# Reshaping a nanobody's interface with a carboxymuconolactone decarboxylase family protein

Our target is a carboxymuconolactone decarboxylase family protein from Alcaligenaceae.

Target sequence: MSTLNESEQKKIEALEANYHHVLGFVPDRIHSRITLGVQTAPEMTEGVEKLRAQLLEPAALDLKTSQLMAFGMLLMNLSQAAENHAVAALRAGASVEELQAVAGIAFVFRGIPAINLSGDAIAGALKKIG

Starting nanobody, numbered sequentially along the chain: EVQLVESGGGLVQTGGSLRLSCTASGSITIFKLLGWYRQVPGTQYELVAGITDRGYTNYEDSVKGRFTISRDNAKNTLYLQMNSLKPEDTGMYYCAGYRLRDLSRSWGQGTQVTVSS

Predicted starting complex, target first:
């Protein structure tokens, strides 16, 4: 990777702002992808981040609802990203009770592995929120 | 087009305090995230502190417990209270706002903070 110039640094910060808004931090894998993308595939990277931000906060659903849905979908995939979206849901005003309800829905369709993951994800999210 | 103007920087001794202000030309409630960024000469920009439209705050680890971000929607002003300042806090501080549909951000001219040993 080339050394980042000032224009590239500002672009990275602009693209990462949504993660600061939604999560309160930028996950390491996201920072790596955006940094690589700004230098190697800038149009694709900007397009992905713009579309992602719009789809996760659409006019028809408030941020709390979309992040609770994202949390549930990531539990269905048994994804470690579920923790990040529990953080996002809490920051958007969701309660732990609402997160538990979503985990229950995921359990109905994915079984015990999803609800086990939810325990780790919610506990980790509460530590990050502080 | 909301313009942001920083003020309040200056020279301060280690252990001292400064309060930065960022005044907007219009309503700051349009921003999903308002933040203070700093650039130490020869280094990258970093988000020092941010505050969301719902009031949630984020801080870089090195400033937690020392810096406090706040906003006054009635005055269209963002603040950064900087306590227990250290020489490594020296840098140019920028105010920036994020809107959902804007992939670029406007940065003010910045305000210099210099912490002497």

Every structure and binding outcome here is computed rather than measured.

## The CDR loops around the target's His20, His21 and Arg91

We begin with L33P, and the prediction is a large impairment. The binder's Leu33, in CDR1, rests against the target's His20 and His21. With proline there, the nanobody cannot be placed reliably on the target. Proline has less reach, lacks a backbone NH and restricts the chain, so it may distort the support under those histidines. The starting design remains the current lead.

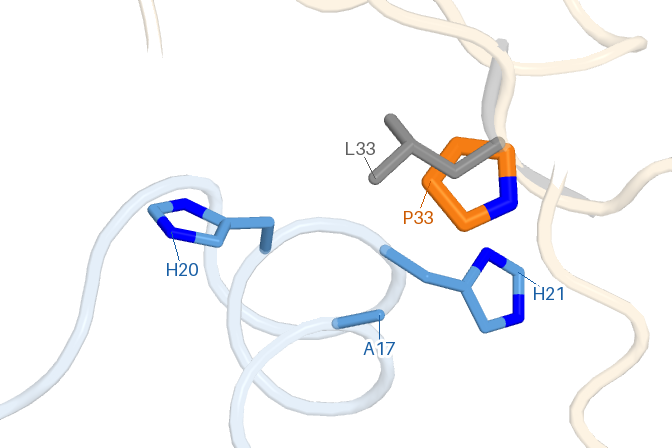
L33P, laid onto the earlier design's pose, with the old side chain in gray, the new one in orange, and the target's Ala17, His20 and His21 in blue. Throughout, dashed lines are the polar contacts of just the one model drawn; the discussion ignores those that don't recur across predictions.

With Y56R and R105W together, predicted binding comes out weaker than for the current lead. In CDR2, Tyr56 lies against the target's Arg91 and hydrogen-bonds to the backbone of its Leu90, while Arg105 in CDR3 touches the target's Ala14. The variant has no trustworthy pose, so contacts cannot explain the loss, and we cannot blame either change alone.

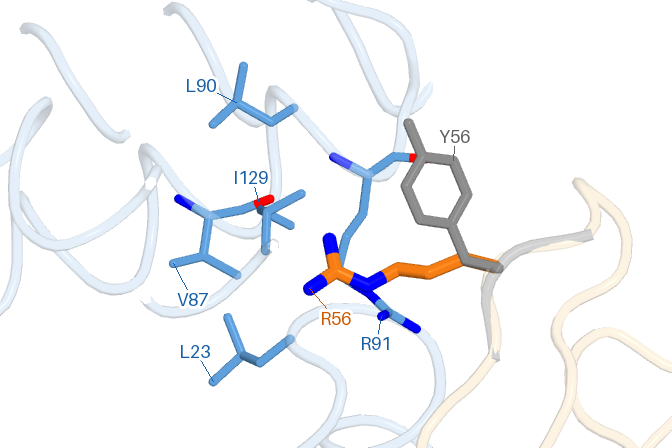
Y56R, laid onto the earlier design's pose, near the target's Val87, Leu90 and Arg91.

The variant combining L33F and R101G shows better predicted binding. The binder's Phe33 meets the target's His20 and His21, just as leucine does, and an aromatic ring may suit their flat faces. In CDR3, Arg101 only grazes the target's Gln54, and Gly101 only grazes its Lys50 and Ala53. The contacts hardly explain the gain, and either change could be responsible. Both go forward in the current lead.

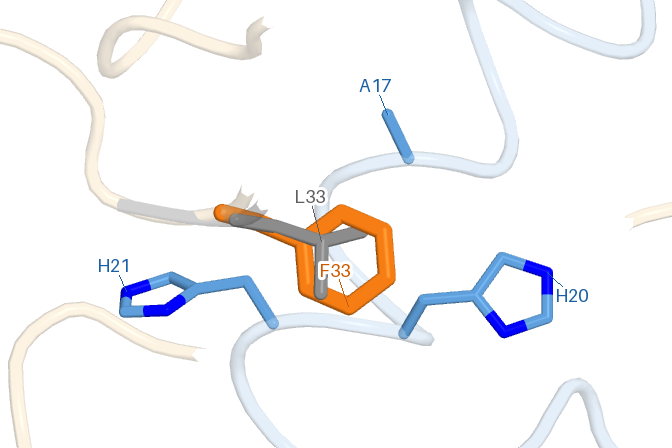
L33F beside the target's Ala17, His20 and His21.

Next is Y98N, a probable impairment of modelled binding, and a large one. Tyr98 in CDR3 spreads across the target's Ala17, Asn18 and His21 and hydrogen-bonds to that asparagine. The variant finds no dependable pose. A short, polar amide is presumably a poor substitute for a broad ring against this helix, and we keep the tyrosine.

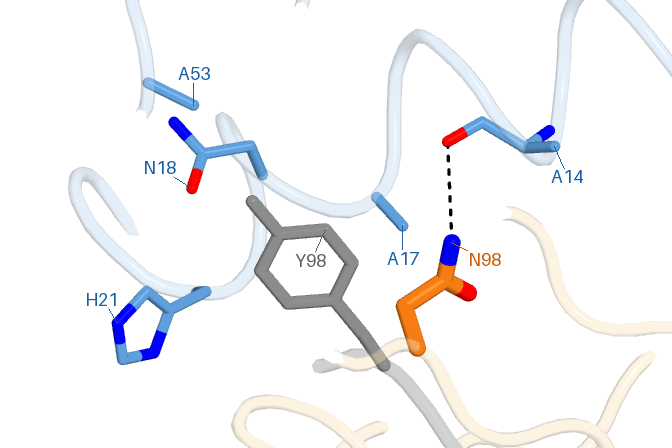
Y98N among the target's Ala14, Ala17, Asn18 and His21.

With T52Y, computed binding is far weaker than for the current lead. The binder's Thr52, in CDR2, tucks against the target's His21. A tyrosine ring may simply be too large for that space, although the variant's placement is too uncertain to show a clash.

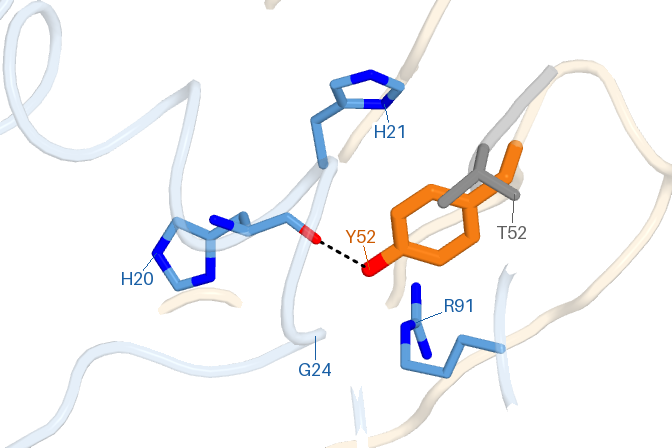
T52Y near the target's His20, His21, Gly24 and Arg91.

The variant pairing T52Y with L103W shows much poorer predicted binding. Along with Thr52, it replaces Leu103 of CDR3, which sits against the target's Leu15, Glu46 and Lys50. Again, no reliable complex emerges. Because T52Y is so damaging alone, we learn little about the tryptophan, and neither change stays.

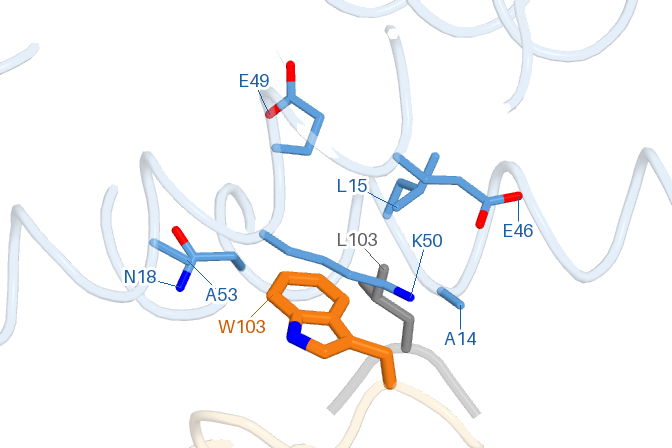
L103W near the target's Leu15, Glu46, Glu49 and Lys50.

Now take Y56A, which is a predicted improvement. The binder gives up the hydrogen bond from Tyr56 to the target's Leu90 backbone, and Ala56 merely brushes the target's Arg91. But its neighbors gain: the backbone of Thr57 now hydrogen-bonds to that arginine, and Asn58 bonds to the backbone of the target's Gly24. Removing the ring may let CDR2 settle into a better position, so a side chain with contacts of its own can still be worth losing. Ala56 joins the current lead.

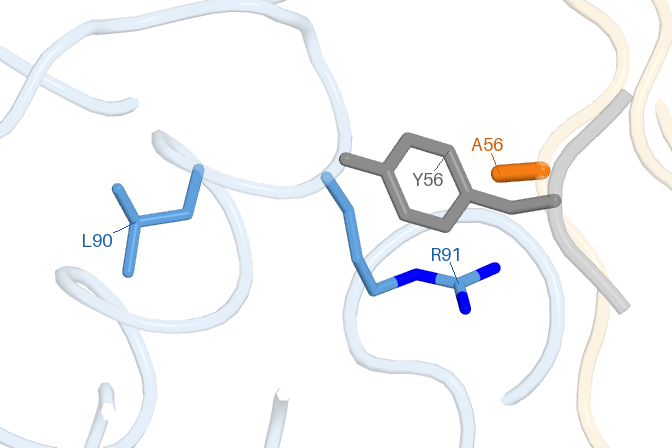
Y56A beside the target's Leu90 and Arg91.

With Y98N on this new background, modelled binding comes out far weaker than for the current lead. This time we can see what goes missing. The binder's Asn98 touches only the target's Ala17, losing the packing against its Asn18 and His21 and the hydrogen bond to Asn18. Over in CDR2, Asn58 also loses its bond to the target's Gly24, suggesting that the disturbance spreads.

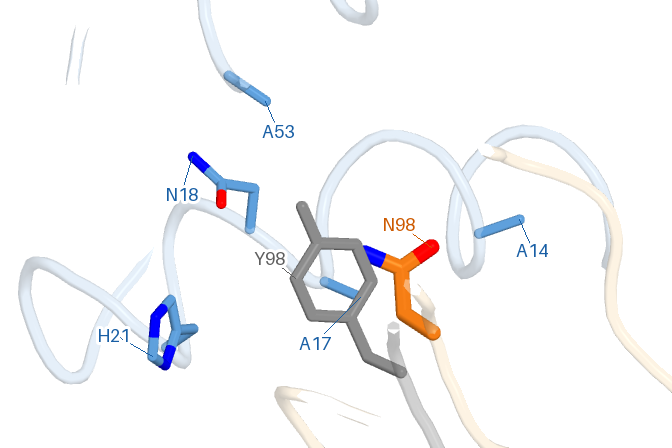
Y98N with the target's Ala17, Asn18, His21 and Ala53.

The N58Y variant shows much poorer computed binding. The binder's Asn58 nestles against the target's Gly24 and hydrogen-bonds to its backbone, whereas the tyrosine version has no convincing pose. Glycine leaves the backbone accessible to a small polar partner, and a bulky ring probably cannot make the same close approach.

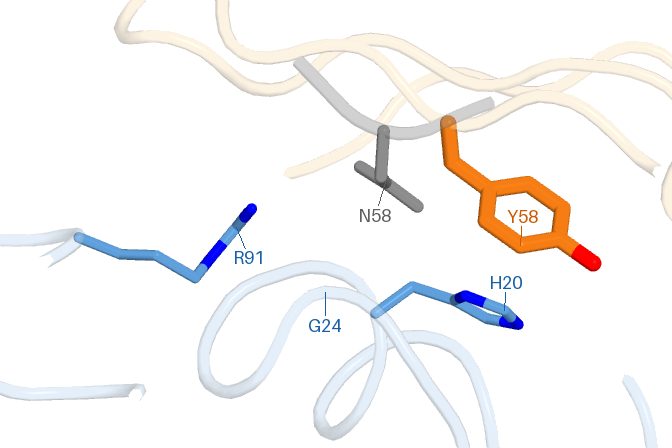
N58Y near the target's His20, Gly24 and Arg91.

## CDR3 and CDR1 against the target's helices

For R105L, the prediction is a large improvement. In the current lead, Arg105 touches the target's Ala14 and hydrogen-bonds to the backbone of its Glu13, without forming a salt bridge. Leu105 packs against both residues. A compact hydrophobic side chain plausibly suits the alanine methyl and the carbon stem of the glutamate, with no charge to pull out of water.

Elsewhere, the binder gains hydrogen bonds from Asn58 to the target's His20 and from the Leu103 backbone to the target's Lys11. Its Tyr98 slips off the target's His21, and its Leu103 off the target's Leu15. We carry Leu105 forward.

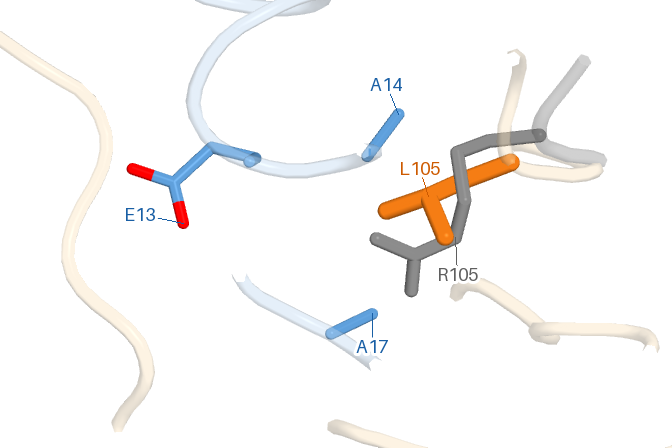
R105L against the target's Glu13, Ala14 and Ala17.

With K32R and L105Y, binding is expected to be weaker than for the current lead. In CDR1, Arg32 preserves the lysine's salt bridge to the target's Glu57 and its packing against the target's His21, though the hydrogen bond to that histidine no longer comes from the binder's backbone. Tyr105 in CDR3 keeps the target's Ala14 but loses its Glu13, and the binder's Leu100 leaves the target's Ala53. Either change might carry the cost.

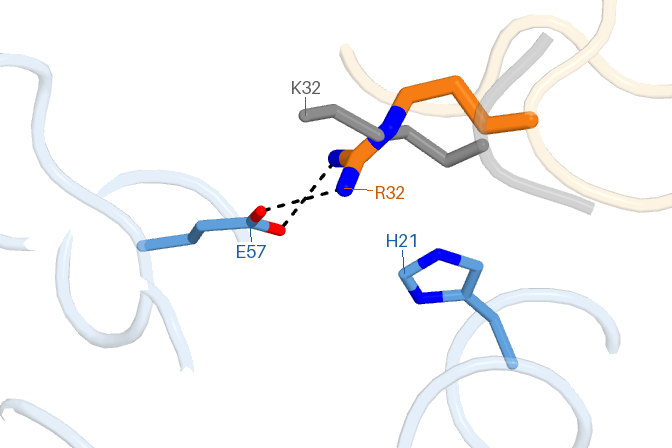
K32R with the target's His21 and Glu57.

The L105P variant shows far poorer predicted binding. The binder's Pro105 still touches the target's Ala14 but no longer reaches its Glu13, and Asn58 in CDR2 loses its bond to the target's His20. Those losses look modest for so large a drop, so proline may also be straining the end of CDR3.

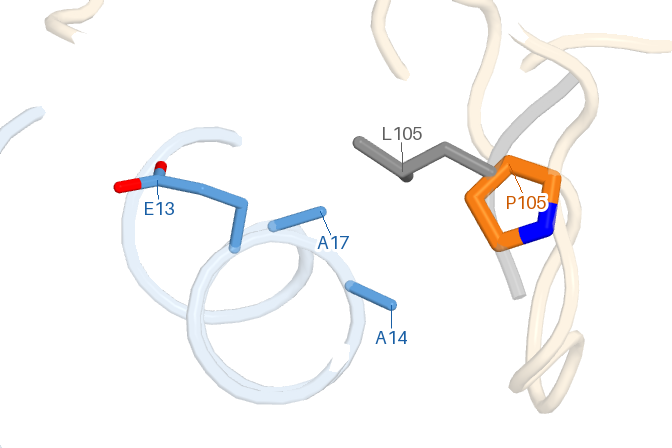
L105P beside the target's Glu13, Ala14 and Ala17.

L100R is a probable impairment in the modelled complex. The binder's Leu100 covers the target's Ala53 and Glu57. You might expect arginine to pair with that glutamate, but it only leans against it and gives up the alanine. The binder's Leu103 shifts toward the target's Leu15 and Glu49, and the hydrogen bonds to the target's Lys11 and His20 disappear. Nonpolar packing seems more useful here than added charge.

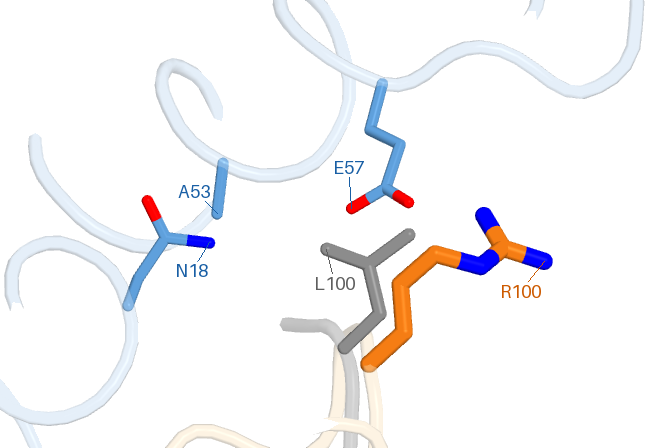
L100R near the target's Asn18, Ala53 and Glu57.

With Y98S and S104W, computed binding falls below that of the current lead. Where the binder's Ser104 scarcely reaches the target's Ala14, Trp104 lies against the target's Lys10 and Lys11. Meanwhile, the binder's Ser98 loses the target's Asn18 and only skims its Ala17, and Leu100 in the same loop lets go of the target's Ala53 and Glu57. Whatever the tryptophan adds, it apparently does not cover those losses.

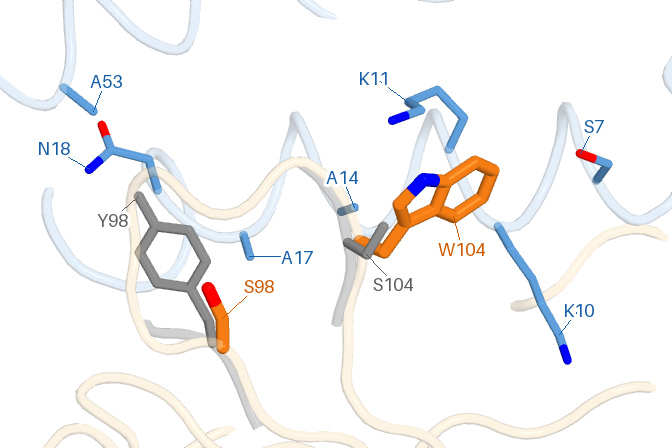
Y98S and S104W with the target's Lys10, Lys11, Ala14, Ala17 and Asn18.

The Y98G variant shows poorer modelled binding. The binder's Gly98 makes no lasting contact, so the packing against the target's Ala17 and Asn18 goes, along with the hydrogen bond. Notice that the penalty is milder than for asparagine, although that change is made on earlier leads. The contacts do not explain the difference.

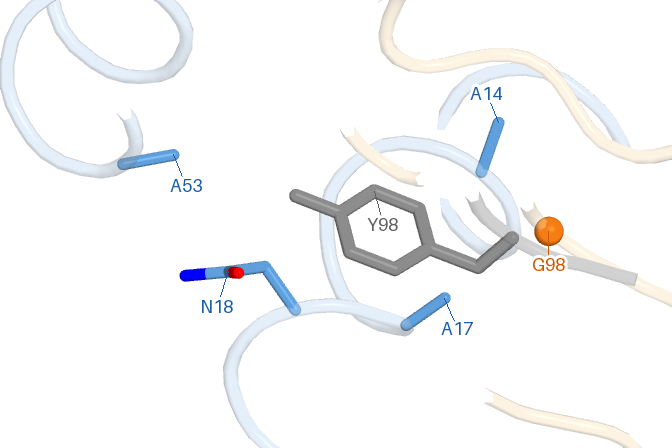
Y98G facing the target's Ala14, Ala17, Asn18 and Ala53.

## The histidine patch and its surroundings

For F33P, we get a large predicted impairment. The binder's Phe33 touches the target's His20 and His21, while Pro33 retains only His21. Next door, the binder's Lys32 loses its backbone hydrogen bond to that histidine, and its Asn58 loses the bonds to the target's His20 and Gly24. This fits the idea that proline bends CDR1 out of shape and unsettles CDR2 with it.

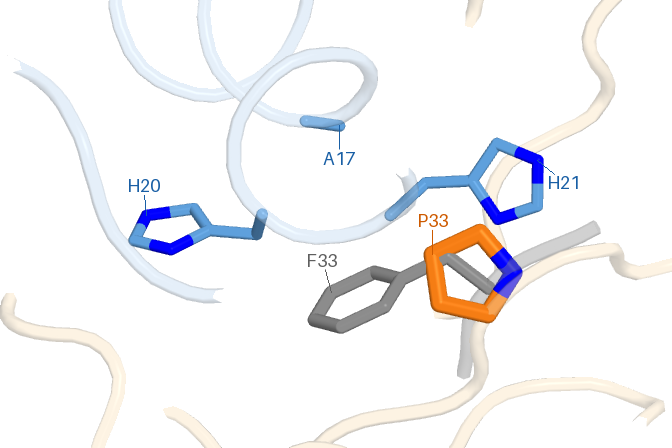
F33P beside the target's Ala17, His20 and His21.

With A56Q and S104D, predicted binding comes out about equal to the current lead. Both positions go from glancing contact to definite interactions. The binder's Gln56 lies against the target's Arg91 and hydrogen-bonds to its backbone, and the binder's Asp104 forms a salt bridge with the target's Lys11. However, CDR2 loses the bonds from Thr57 to the target's Arg91 and from Asn58 to the target's Gly24. Gains and losses may cancel, and neither change is kept.

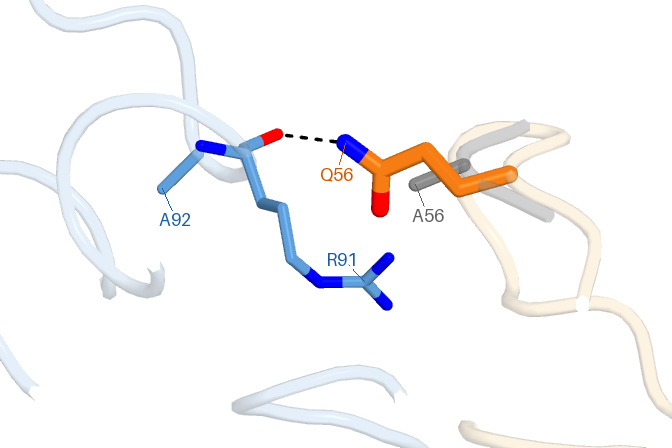
A56Q next to the target's Arg91 and Ala92.

The variant with F33L and Y98K shows much poorer predicted binding. The binder's Leu33 keeps both target histidines and adds the target's Ala17. Its Lys98, like tyrosine, touches that alanine and hydrogen-bonds to the target's Asn18, and it adds a bond to the target's Ala14 backbone. Yet packing against Asn18 is gone, and the binder's Leu100 leaves the target's Glu57. A flexible, charged chain may be a poor replacement for a ring, but we cannot separate the two changes.

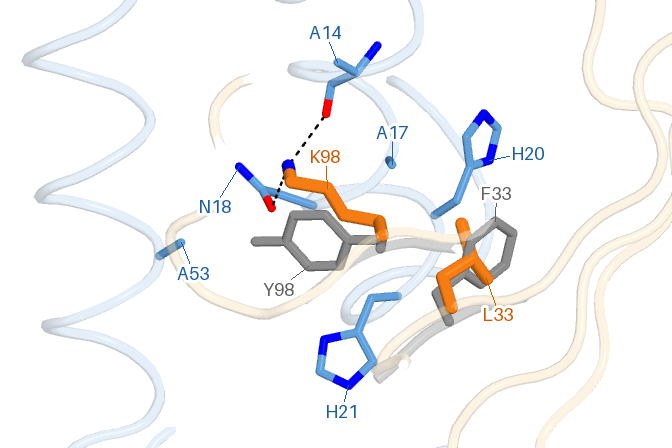
Y98K and F33L with the target's Ala14, Ala17, Asn18, His20 and His21.

## The whole interface

The best design overall carries L33F, Y56A, R101G and R105L. It is predicted to bind far better than the start, with a confidently modelled interface.

Final sequence: EVQLVESGGGLVQTGGSLRLSCTASGSITIFKFLGWYRQVPGTQYELVAGITDRGATNYEDSVKGRFTISRDNAKNTLYLQMNSLKPEDTGMYYCAGYRLGDLSLSWGQGTQVTVSS

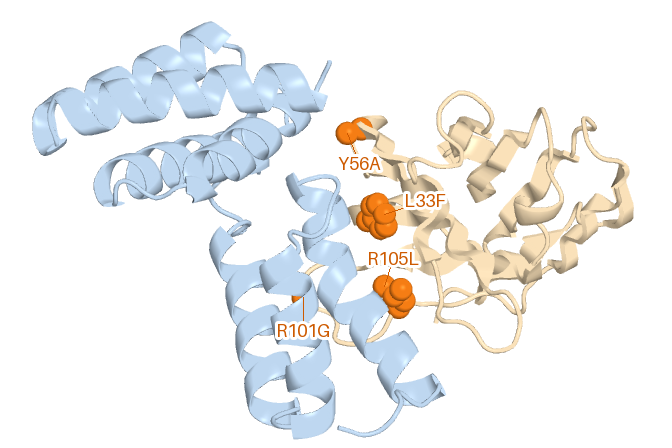
The whole final complex, with the target in pale blue, the binder in pale orange, and side chains that differ from the start as orange spheres.

So what does this target want? The predictions favor a binder that covers the target's helix from Glu13 to His21, with tyrosine at position 98 for its ring and hydrogen bond, leucine at 105, and a hydrophobic residue such as phenylalanine at 33. The binder's Lys32 and Leu100 meet the target's Glu57, and its Leu103 links the target's Lys11 and Glu46. Framework residues Tyr37, Gln44, Tyr45, Leu47 and Trp107 extend the interface, though no variant tests them.

In CDR2, the predictions favor compact side chains: threonine at 52, asparagine at 58, and alanine at 56, which seems to let its neighbors hydrogen-bond to the target's Gly24 and Arg91. They argue against proline at binder positions 33 or 105, tyrosine at 52 or 58, arginine at 100, and trading the ring at 98 for a small or charged side chain.